Mutating a nanobody against Glycomyces chlorite dismutase

The target was chlorite dismutase from Glycomyces: MSATYLLTTELPVQADRADEAVDAWSELLAAAADKDRALYRCLEANTLLELRALTGLDEIAAADADFEPQWNTVGPYAAGDFRRQALRFVEAPKEPGTALPVTPYVQLRYVEVKPQAYEAYRAWREATVFDVVRDAEEVESFSTYHTVVSTQPGVLFLSGFSCAPEQYQRPFSSDRFTEMVQQAGDRYFAGGPGGLQTRCYERVDA

The starting nanobody, numbered sequentially like the target, was: QVQLQESGGGLVQPGGSLRLSCAASGTTISDNFMGWYRQAPGKERELVASILGNGRTYYAESVEGRFTISRDNVKNTLYLQMNSLKPEDTAMYYCRDNPYDSWGQGTQVTVSS

Backbone model:
């Protein structure tokens, strides 16, 4: 069952220091007592991502204790600043069976939908995008979230997969899906058809 | 806005070679998950080759050993070197930038005697 809340932490890292950043972050995670945290390397940028499952927003107070150690220990390898969001679970066309995906890869896709269009967008995506998701064997889990606290686009899709990243793109590269993205952009996205951002990540071993 | 412009297509005889280019603007492609796709008339668009941010590559079975994907980070350009071309390689070829789900307009490759 998907996490009720998701805390994401992203850090751009220096291109030649990514392994050191991963090692440092992994050591912090190994030392922590809490569960339901996972570290990832981005496949499209020199960025690290931590996903942390929360059962309630009050758990952010406990997570705050981790921020200074991250700053001091991983920060030396950074190329930018830590970026964090807190998001609430909305729905899952494919439930992961765990709070976070356990697959070797995840994909995060962000879109911005204006508040007045969101209900119509949800109905539209249920009948279109989610049908593609349900039919695609490549997609092992697919959960949707909406921001509670963030300066990033408010809609997040979190999917898990085990096939090679290039194979994962197959169900989303068809003419049909391309038309769906165009339609969503024309009707619902604040940035139009180009108002989305997608990133793939590889899980750092646990 | 990300913009992708393909070039380098044309008419070639079987066994010939072409190099396709995809010039990108509005983004730096050096770390991007990028791909070349193709579409023959009446068929679905299919992945031909891709390159990940870390430089790992993938090739469709039908082109492996004949095609090579690469990029030039200085020119911000993605390439597809196509050797030993066959009539079944005839298609419109598209460049894709996965992070922004952006596509170029395509360049036609025609392989016939």
């Amino acid at each position: 069952m998907s996490a009720t809340y998701l805390l994401t932490t992203e850090l751009p890292v220096q291109a030649d220091r990514a392994d050191e950043a991963v090692d440092a972050w992994s050591e912090l995670l190994a030392a922590a007592a809490d569960k339901d945290r996972a570290l990832y390397r981005c496949l499209e940028a020199n960025t690290l991502l931590e996903l942390r499952a929360l059962t309630g927003l009050d758990e952010i107070a406990a997570a705050d204790a981790d921020f200074e150690p991250q700053w001091n220990t991983v920060g030396p390898y950074a190329a930018g600043d830590f970026r964090r969001q807190a998001l609430r679970f909305v729905e899952a066309p494919k439930e992961p069976g765990t709070a976070l995906p356990v697959t070797p890869y995840v994909q995060l896709r962000y879109v911005e939908v204006k508040p007045q269009a969101y209900e119509a967008y949800r109905a539209w995506r249920e009948a279109t995008v989610f049908d593609v998701v349900r039919d695609a064997e490549e997609v092992e889990s697919f959960s949707t979230y909406h921001t509670v606290v963030s300066t990033q686009p408010g809609v997040l899709f979190l999917s898990g997969f085990s096939c090679a990243p290039e194979q994962y793109q197959r169900p989303f590269s068809s003419d049909r899906f391309t038309e769906m993205v165009q339609q969503a952009g024309d009707r619902y996205f604040a940035g139009g058809p180009g108002g989305l951002q997608t990133r793939c990540y590889e899980r750092v071993d646990a | 806005q990300v913009q992708l412009q393909e070039s380098g297509g044309g008419l070639v005889q079987p066994g010939g070679s072409l190099r396709l280019s995809c010039a990108a603007s509005g983004t730096t492609i050096s770390d991007n998950f990028m791909g070349w796709y193709r579409q023959a008339p009446g068929k679905e668009r299919e992945l031909v080759a891709s390159i990940l941010g870390n430089g790992r590559t993938y090739y469709a079975e039908s082109v492996e050993g004949r095609f090579t994907i690469s990029r030039d980070n200085v020119k911000n350009t993605l390439y597809l070197q196509m050797n030993s071309l066959k009539p079944e390689d005839t298609a419109m070829y598209y460049c894709r930038d996965n992070p922004y789900d952006s596509w170029g307009q395509g360049t036609q490759v025609t392989v016939s005697s």

All structures and binding effects here came from computation, and only experiments could confirm them.

Mutant 1. We begin with D31->K and N32->L in the binder's CDR1, together with R56->G in CDR2. The starting nanobody had no reliable placement on the target, so the old residues had no contacts to describe. The mutant scored below the start. It could not be placed reliably either, which left no structural explanation for the drop.

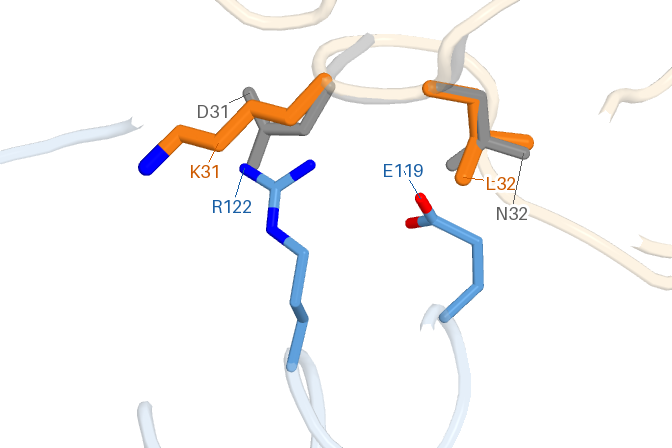
Binder mutations D31->K and N32->L appear with target E119 and R122, the old binder laid onto the new pose, with old side chains gray, new ones orange and target residues blue. Dashes in these pictures mark polar contacts in a single prediction; some don't hold up in repeat predictions, and the text doesn't count them.

Mutant 2. Y58->F removed a hydroxyl from a CDR2 ring whose contacts were likewise unknown. This mutation was predicted to be helpful, and the mutant became the running best. The nanobody now took up a definite position, with F58 resting against target E166. Perhaps a plain ring suited the carbon stretch of that glutamate, though there was no trustworthy earlier structure for comparison.

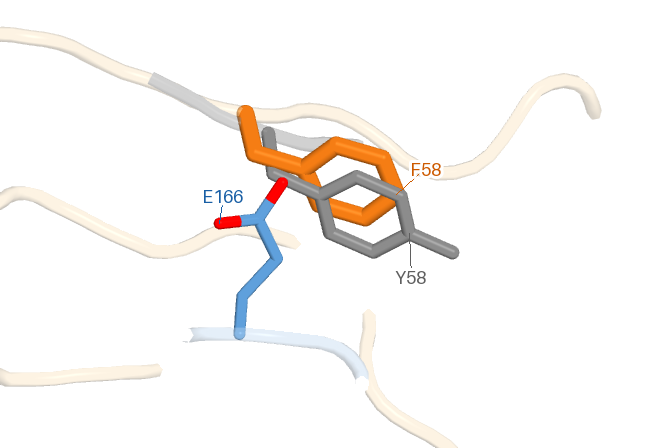
Binder mutation Y58->F is shown with target E166.

Mutant 3. L52->F enlarged a CDR2 residue that had only grazed target L43. The change was predicted to be harmless but brought no gain, so leucine stayed. The new ring lay against target L43 and P165, while binder F33 lost its contact with target C200. Packing gained in one place may have been paid for in another.

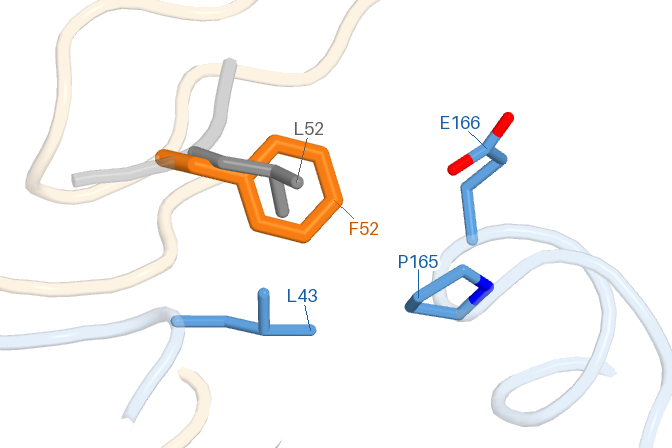
Binder mutation L52->F is shown with target L43, P165 and E166.

Mutant 4. D31->Y in CDR1 came with D101->S in CDR3. Binder D31 had brushed target E44 and A45, while D101 had formed a salt bridge with target R109 and leaned on L196. The pair scored far below the running best, and the model no longer settled on a binding position. Losing the salt bridge was a plausible cause, but the bulky tyrosine could also have contributed.

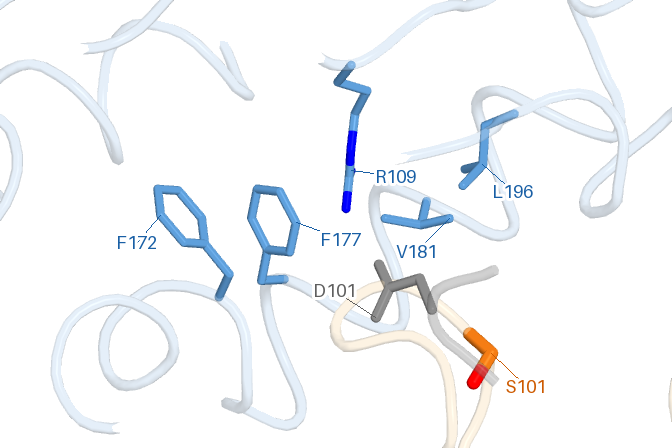
Binder mutation D101->S, laid onto the earlier design's pose, is shown with target R109, F172, F177, V181 and L196.

Mutant 5. P99->N replaced a CDR3 proline whose backbone was hydrogen-bonded to that of target T198. It was expected to enhance affinity and was carried forward. Asparagine kept that bond, while its backbone also reached the threonine's side chain and its side chain reached the threonine's backbone. Proline lacks both a backbone NH and a polar side chain, which probably explained the gain. Elsewhere, binder R96 moved away from the like-charged target R109 to engage F172 and S173, and binder N98 met target Q169, although binder F33 lost target C200 and binder G53 lost a backbone bond to target L43.

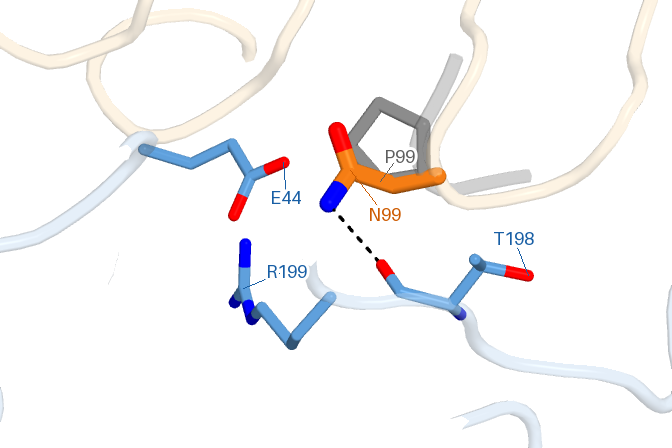
Binder mutation P99->N is shown with target E44, T198 and R199.

Mutant 6. S50->E in CDR2 was paired with Y100->F in CDR3. The serine had made glancing contact with target E166, and the tyrosine had rested on target L196 and Q197. Together the mutations were predicted to be very harmful, and no dependable complex emerged. A new negative charge beside target E166 may have been repelled, though neither mutation was tested alone.

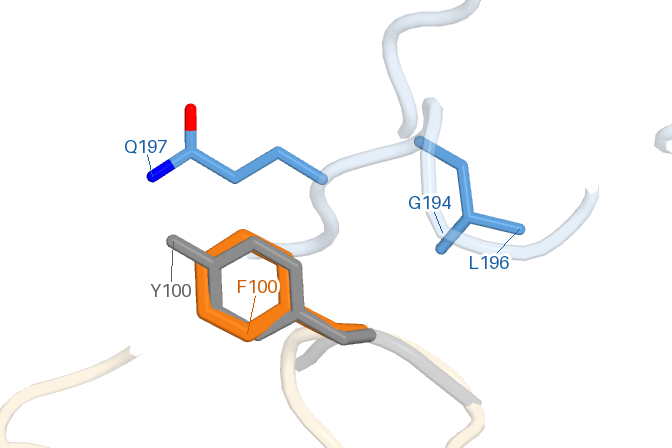
Binder mutation Y100->F, laid onto the earlier design's pose, is shown with target G194, L196 and Q197.

Mutant 7. G53->R put a long, positive side chain on a CDR2 position that had lightly touched target L43 and E44. The mutant scored far below the running best. Its placement became uncertain, despite the nearby negative charge. This spot may have needed glycine's small size or its backbone freedom.

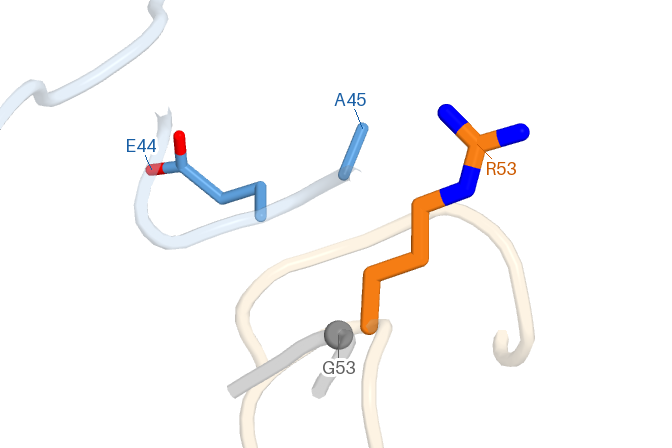
Binder mutation G53->R is shown with target E44 and A45.

Mutant 8. Next came D31->V with N99->G. Binder D31 had lain against target A45 and bonded through its backbone to R199, while binder N99 had held target T198 through hydrogen bonds. The combination was expected to reduce affinity sharply. Valine only skimmed target E44 and A45, and glycine kept just the bond between backbones at T198. Either loss could have mattered.

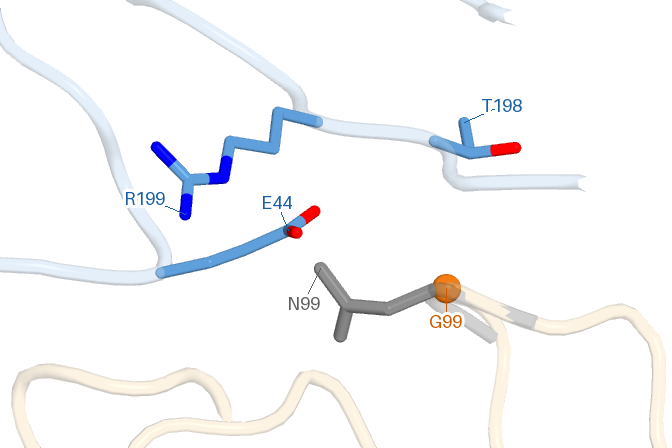
Binder mutation N99->G is shown with target E44, T198 and R199.

Mutant 9. N99->Y changed only the asparagine that was hydrogen-bonded to target T198. The result was far below the running best. Tyrosine spread over target Q197, T198 and R199 and bonded to Q197, but the side-chain bond to the T198 backbone was gone. Binder R96 also left target F172 and S173 and again approached R109, and binder F33 lost target Q169. The ring's added contacts apparently did not make up for what it disturbed.

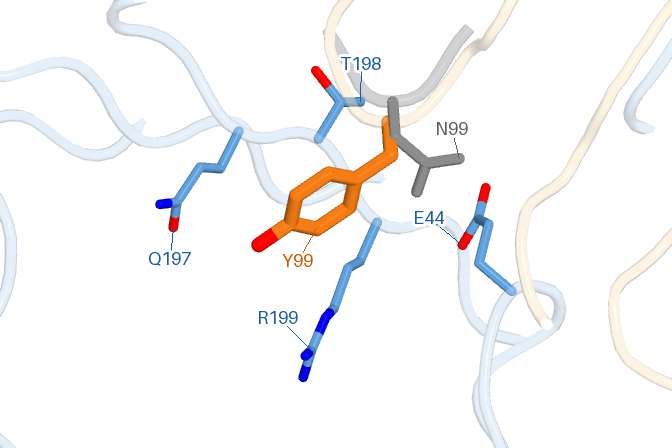
Binder mutation N99->Y is shown with target E44, Q197, T198 and R199.

Mutant 10. D31->E and F33->W enlarged two CDR1 residues. The aspartate had engaged target A45 and R199, and the phenylalanine had sat among target E44, P165, E166 and Q169. This mutant scored above the running best and replaced it. Tryptophan covered the same patch and also reached target C200, and binder R56 gained a salt bridge with target E166. Binder E31 merely brushed target E44 and A45, and the backbone of binder N99 lost its bond to the target T198 side chain. The broader ring may have filled the site better, but the two mutations' effects were not separated.

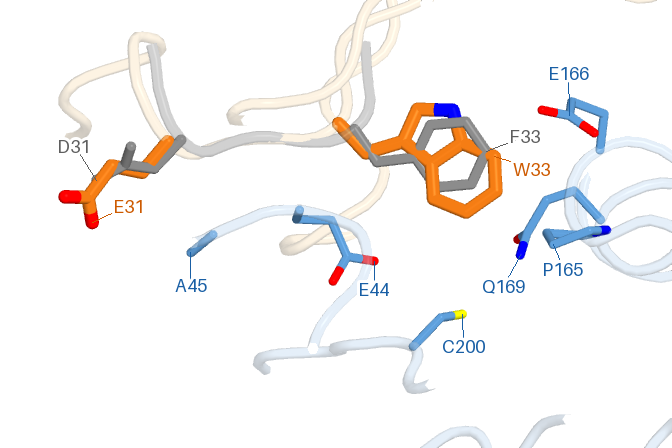
Binder mutations F33->W and D31->E are shown with target E44, A45, P165, E166, Q169 and C200.

Mutant 11. N99->D swapped an amide, which had bonded to the backbone of target T198, for an acid of similar shape. It was predicted to be harmful. Aspartate formed a salt bridge with target R199, but it also sat close to the negative target E44 and lacked the side-chain bond to T198. Repulsion and the missing hydrogen-bond donor probably outweighed the new charge pair.

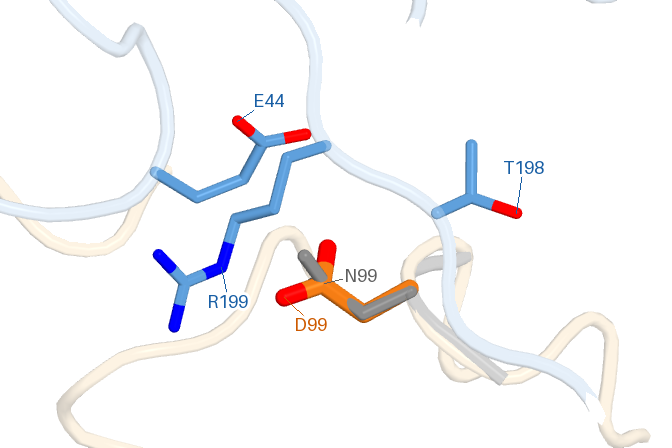
Binder mutation N99->D is shown with target E44, T198 and R199.

Mutant 12. L52->I, R56->H and N99->L were made together. The old residues had supplied, respectively, packing against target L43, a salt bridge with E166 and hydrogen bonds to T198. The trio was expected to reduce affinity greatly. Binder I52 and H56 scarcely reached their partners, and L99 lay along target Q197, T198 and R199 with only its backbone bond left. Each position gave something up, so the blame could not be assigned to one.

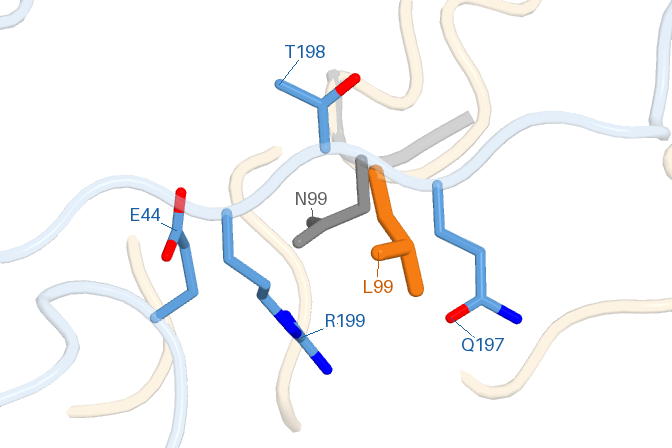
Binder mutation N99->L is shown with target E44, Q197, T198 and R199.

Mutant 13. G53->Q added a neutral side chain where the glycine backbone was by now bonded to the backbone of target E44. The mutant scored far below the running best and had no well-defined position on the target. Since arginine had fared the same way, bulk or backbone shape seemed a likelier cause than charge.

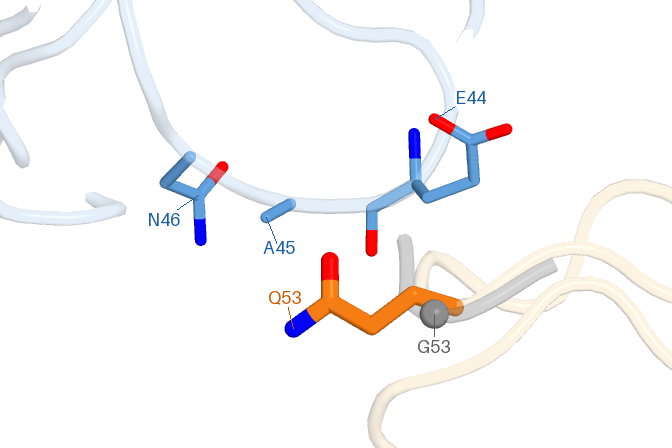
Binder mutation G53->Q is shown with target E44, A45 and N46.

Mutant 14. L52->H introduced a polar ring where leucine had nestled against target L43. It was predicted to be strongly harmful, and the complex was too uncertain to read contacts from. Phenylalanine had been tolerated here in an earlier design, which pointed to polarity more than to ring size.

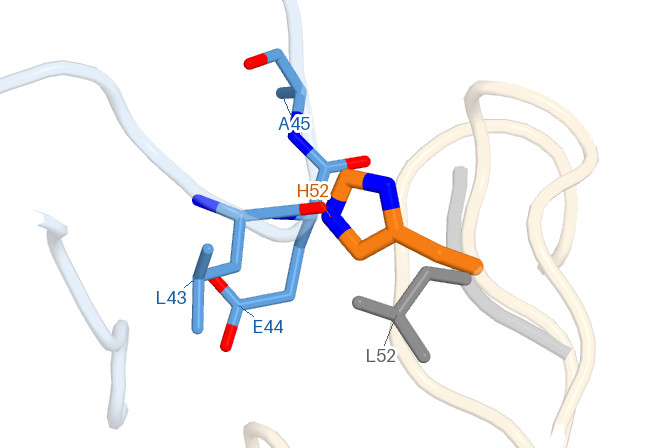
Binder mutation L52->H, laid onto the earlier design's pose, is shown with target L43, E44 and A45.

Mutant 15. Y100->H shrank the CDR3 ring that lay against target Q197. Predicted affinity was essentially unchanged, and the running best kept its tyrosine. Histidine made only faint contact with target P193, L196 and Q197, suggesting that close packing here contributed little.

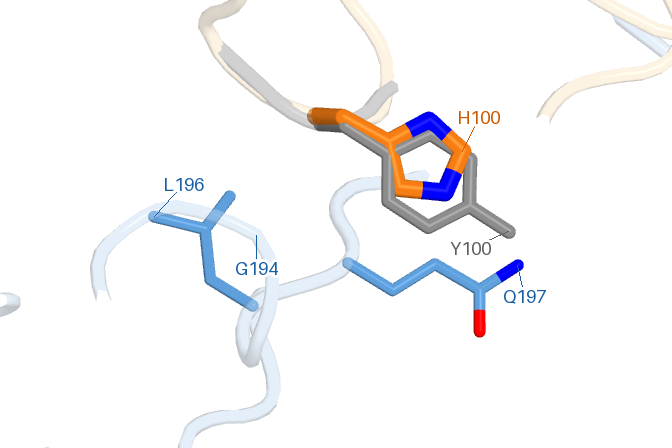
Binder mutation Y100->H is shown with target G194, L196 and Q197.

Mutant 16. D101->R reversed the charge of a residue that had paired with target R109 and touched V181 and L196. This mutant scored far below the running best, with no credible binding position. The likely reason was that a salt bridge had given way to two positive charges facing each other.

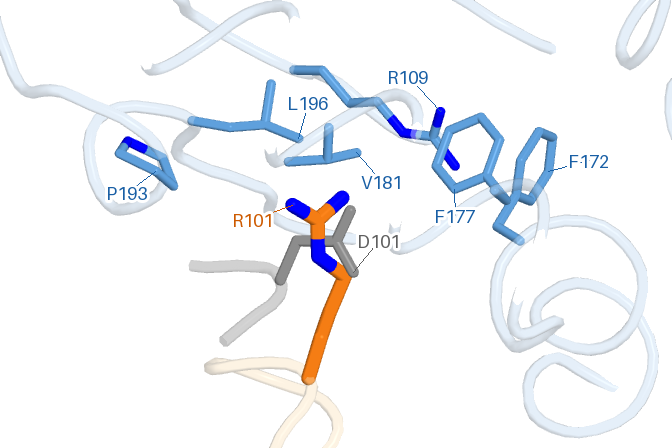
Binder mutation D101->R, laid onto the earlier design's pose, is shown with target R109, F172, F177, V181, P193 and L196.

Mutant 17. E31->D and N32->Q in CDR1 were combined with T57->I in CDR2. Binder E31 had grazed target E44 and A45, and the other two had made no consistent contact. The set was expected to enhance affinity and became the running best. Binder D31 regained its backbone bond to target R199, Q32 lightly touched target E44 and R199, and I57 stayed out of steady contact. Binder N54 and R56 also settled against target L43 and P165, respectively. The loops may have seated better, though no single mutation could take the credit.

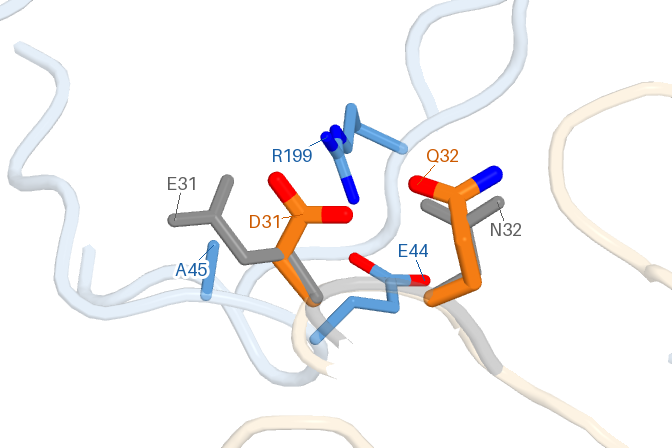
Binder mutations E31->D and N32->Q are shown with target E44, A45 and R199.

That mutant was the best overall. It carried N32->Q, F33->W, T57->I, Y58->F and P99->N, and it scored far above the start, with a confidently modelled interface.

Its sequence was: QVQLQESGGGLVQPGGSLRLSCAASGTTISDQWMGWYRQAPGKERELVASILGNGRIFYAESVEGRFTISRDNVKNTLYLQMNSLKPEDTAMYYCRDNNYDSWGQGTQVTVSS

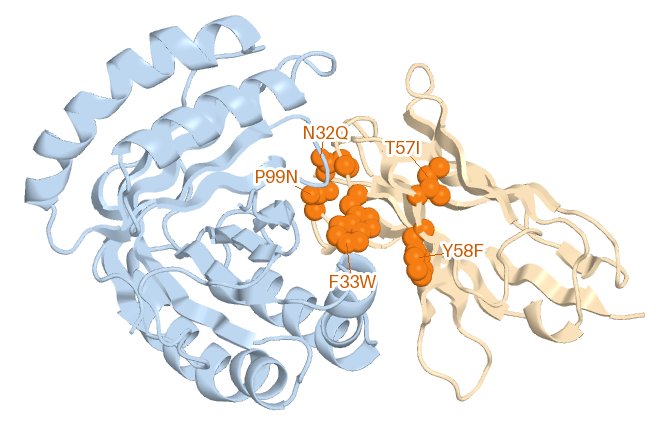
The whole final complex is shown with the target pale blue, the binder pale orange and the side chains that differ from the start as orange spheres.

So what did this target want from a binder? In CDR3, the predictions favored asparagine at 99, the only residue tried there whose side chain bonded to the backbone of target T198, and aspartate at 101, opposite target R109. In CDR1, they favored designs with a broad aromatic ring at 33, spanning target E44, P165, E166, Q169 and C200. In CDR2, they favored leucine or phenylalanine at 52 against target L43, glycine at 53, and arginine at 56 and phenylalanine at 58 beside target E166. Positions never mutated completed the modelled interface: binder R96 bonded to the backbone of target F172, framework Y37 and W103 met target S173, and framework Q39 and R45 held target D175.

The predictions argued against long side chains at binder position 53, a polar ring at 52, loss of the acid at 101, and an acid or a bulky ring at 99. Less certainly, they also disfavored an acid at 50, near target E166. Extra contacts alone were not enough when they came at the cost of a well-placed hydrogen bond or brought like charges together.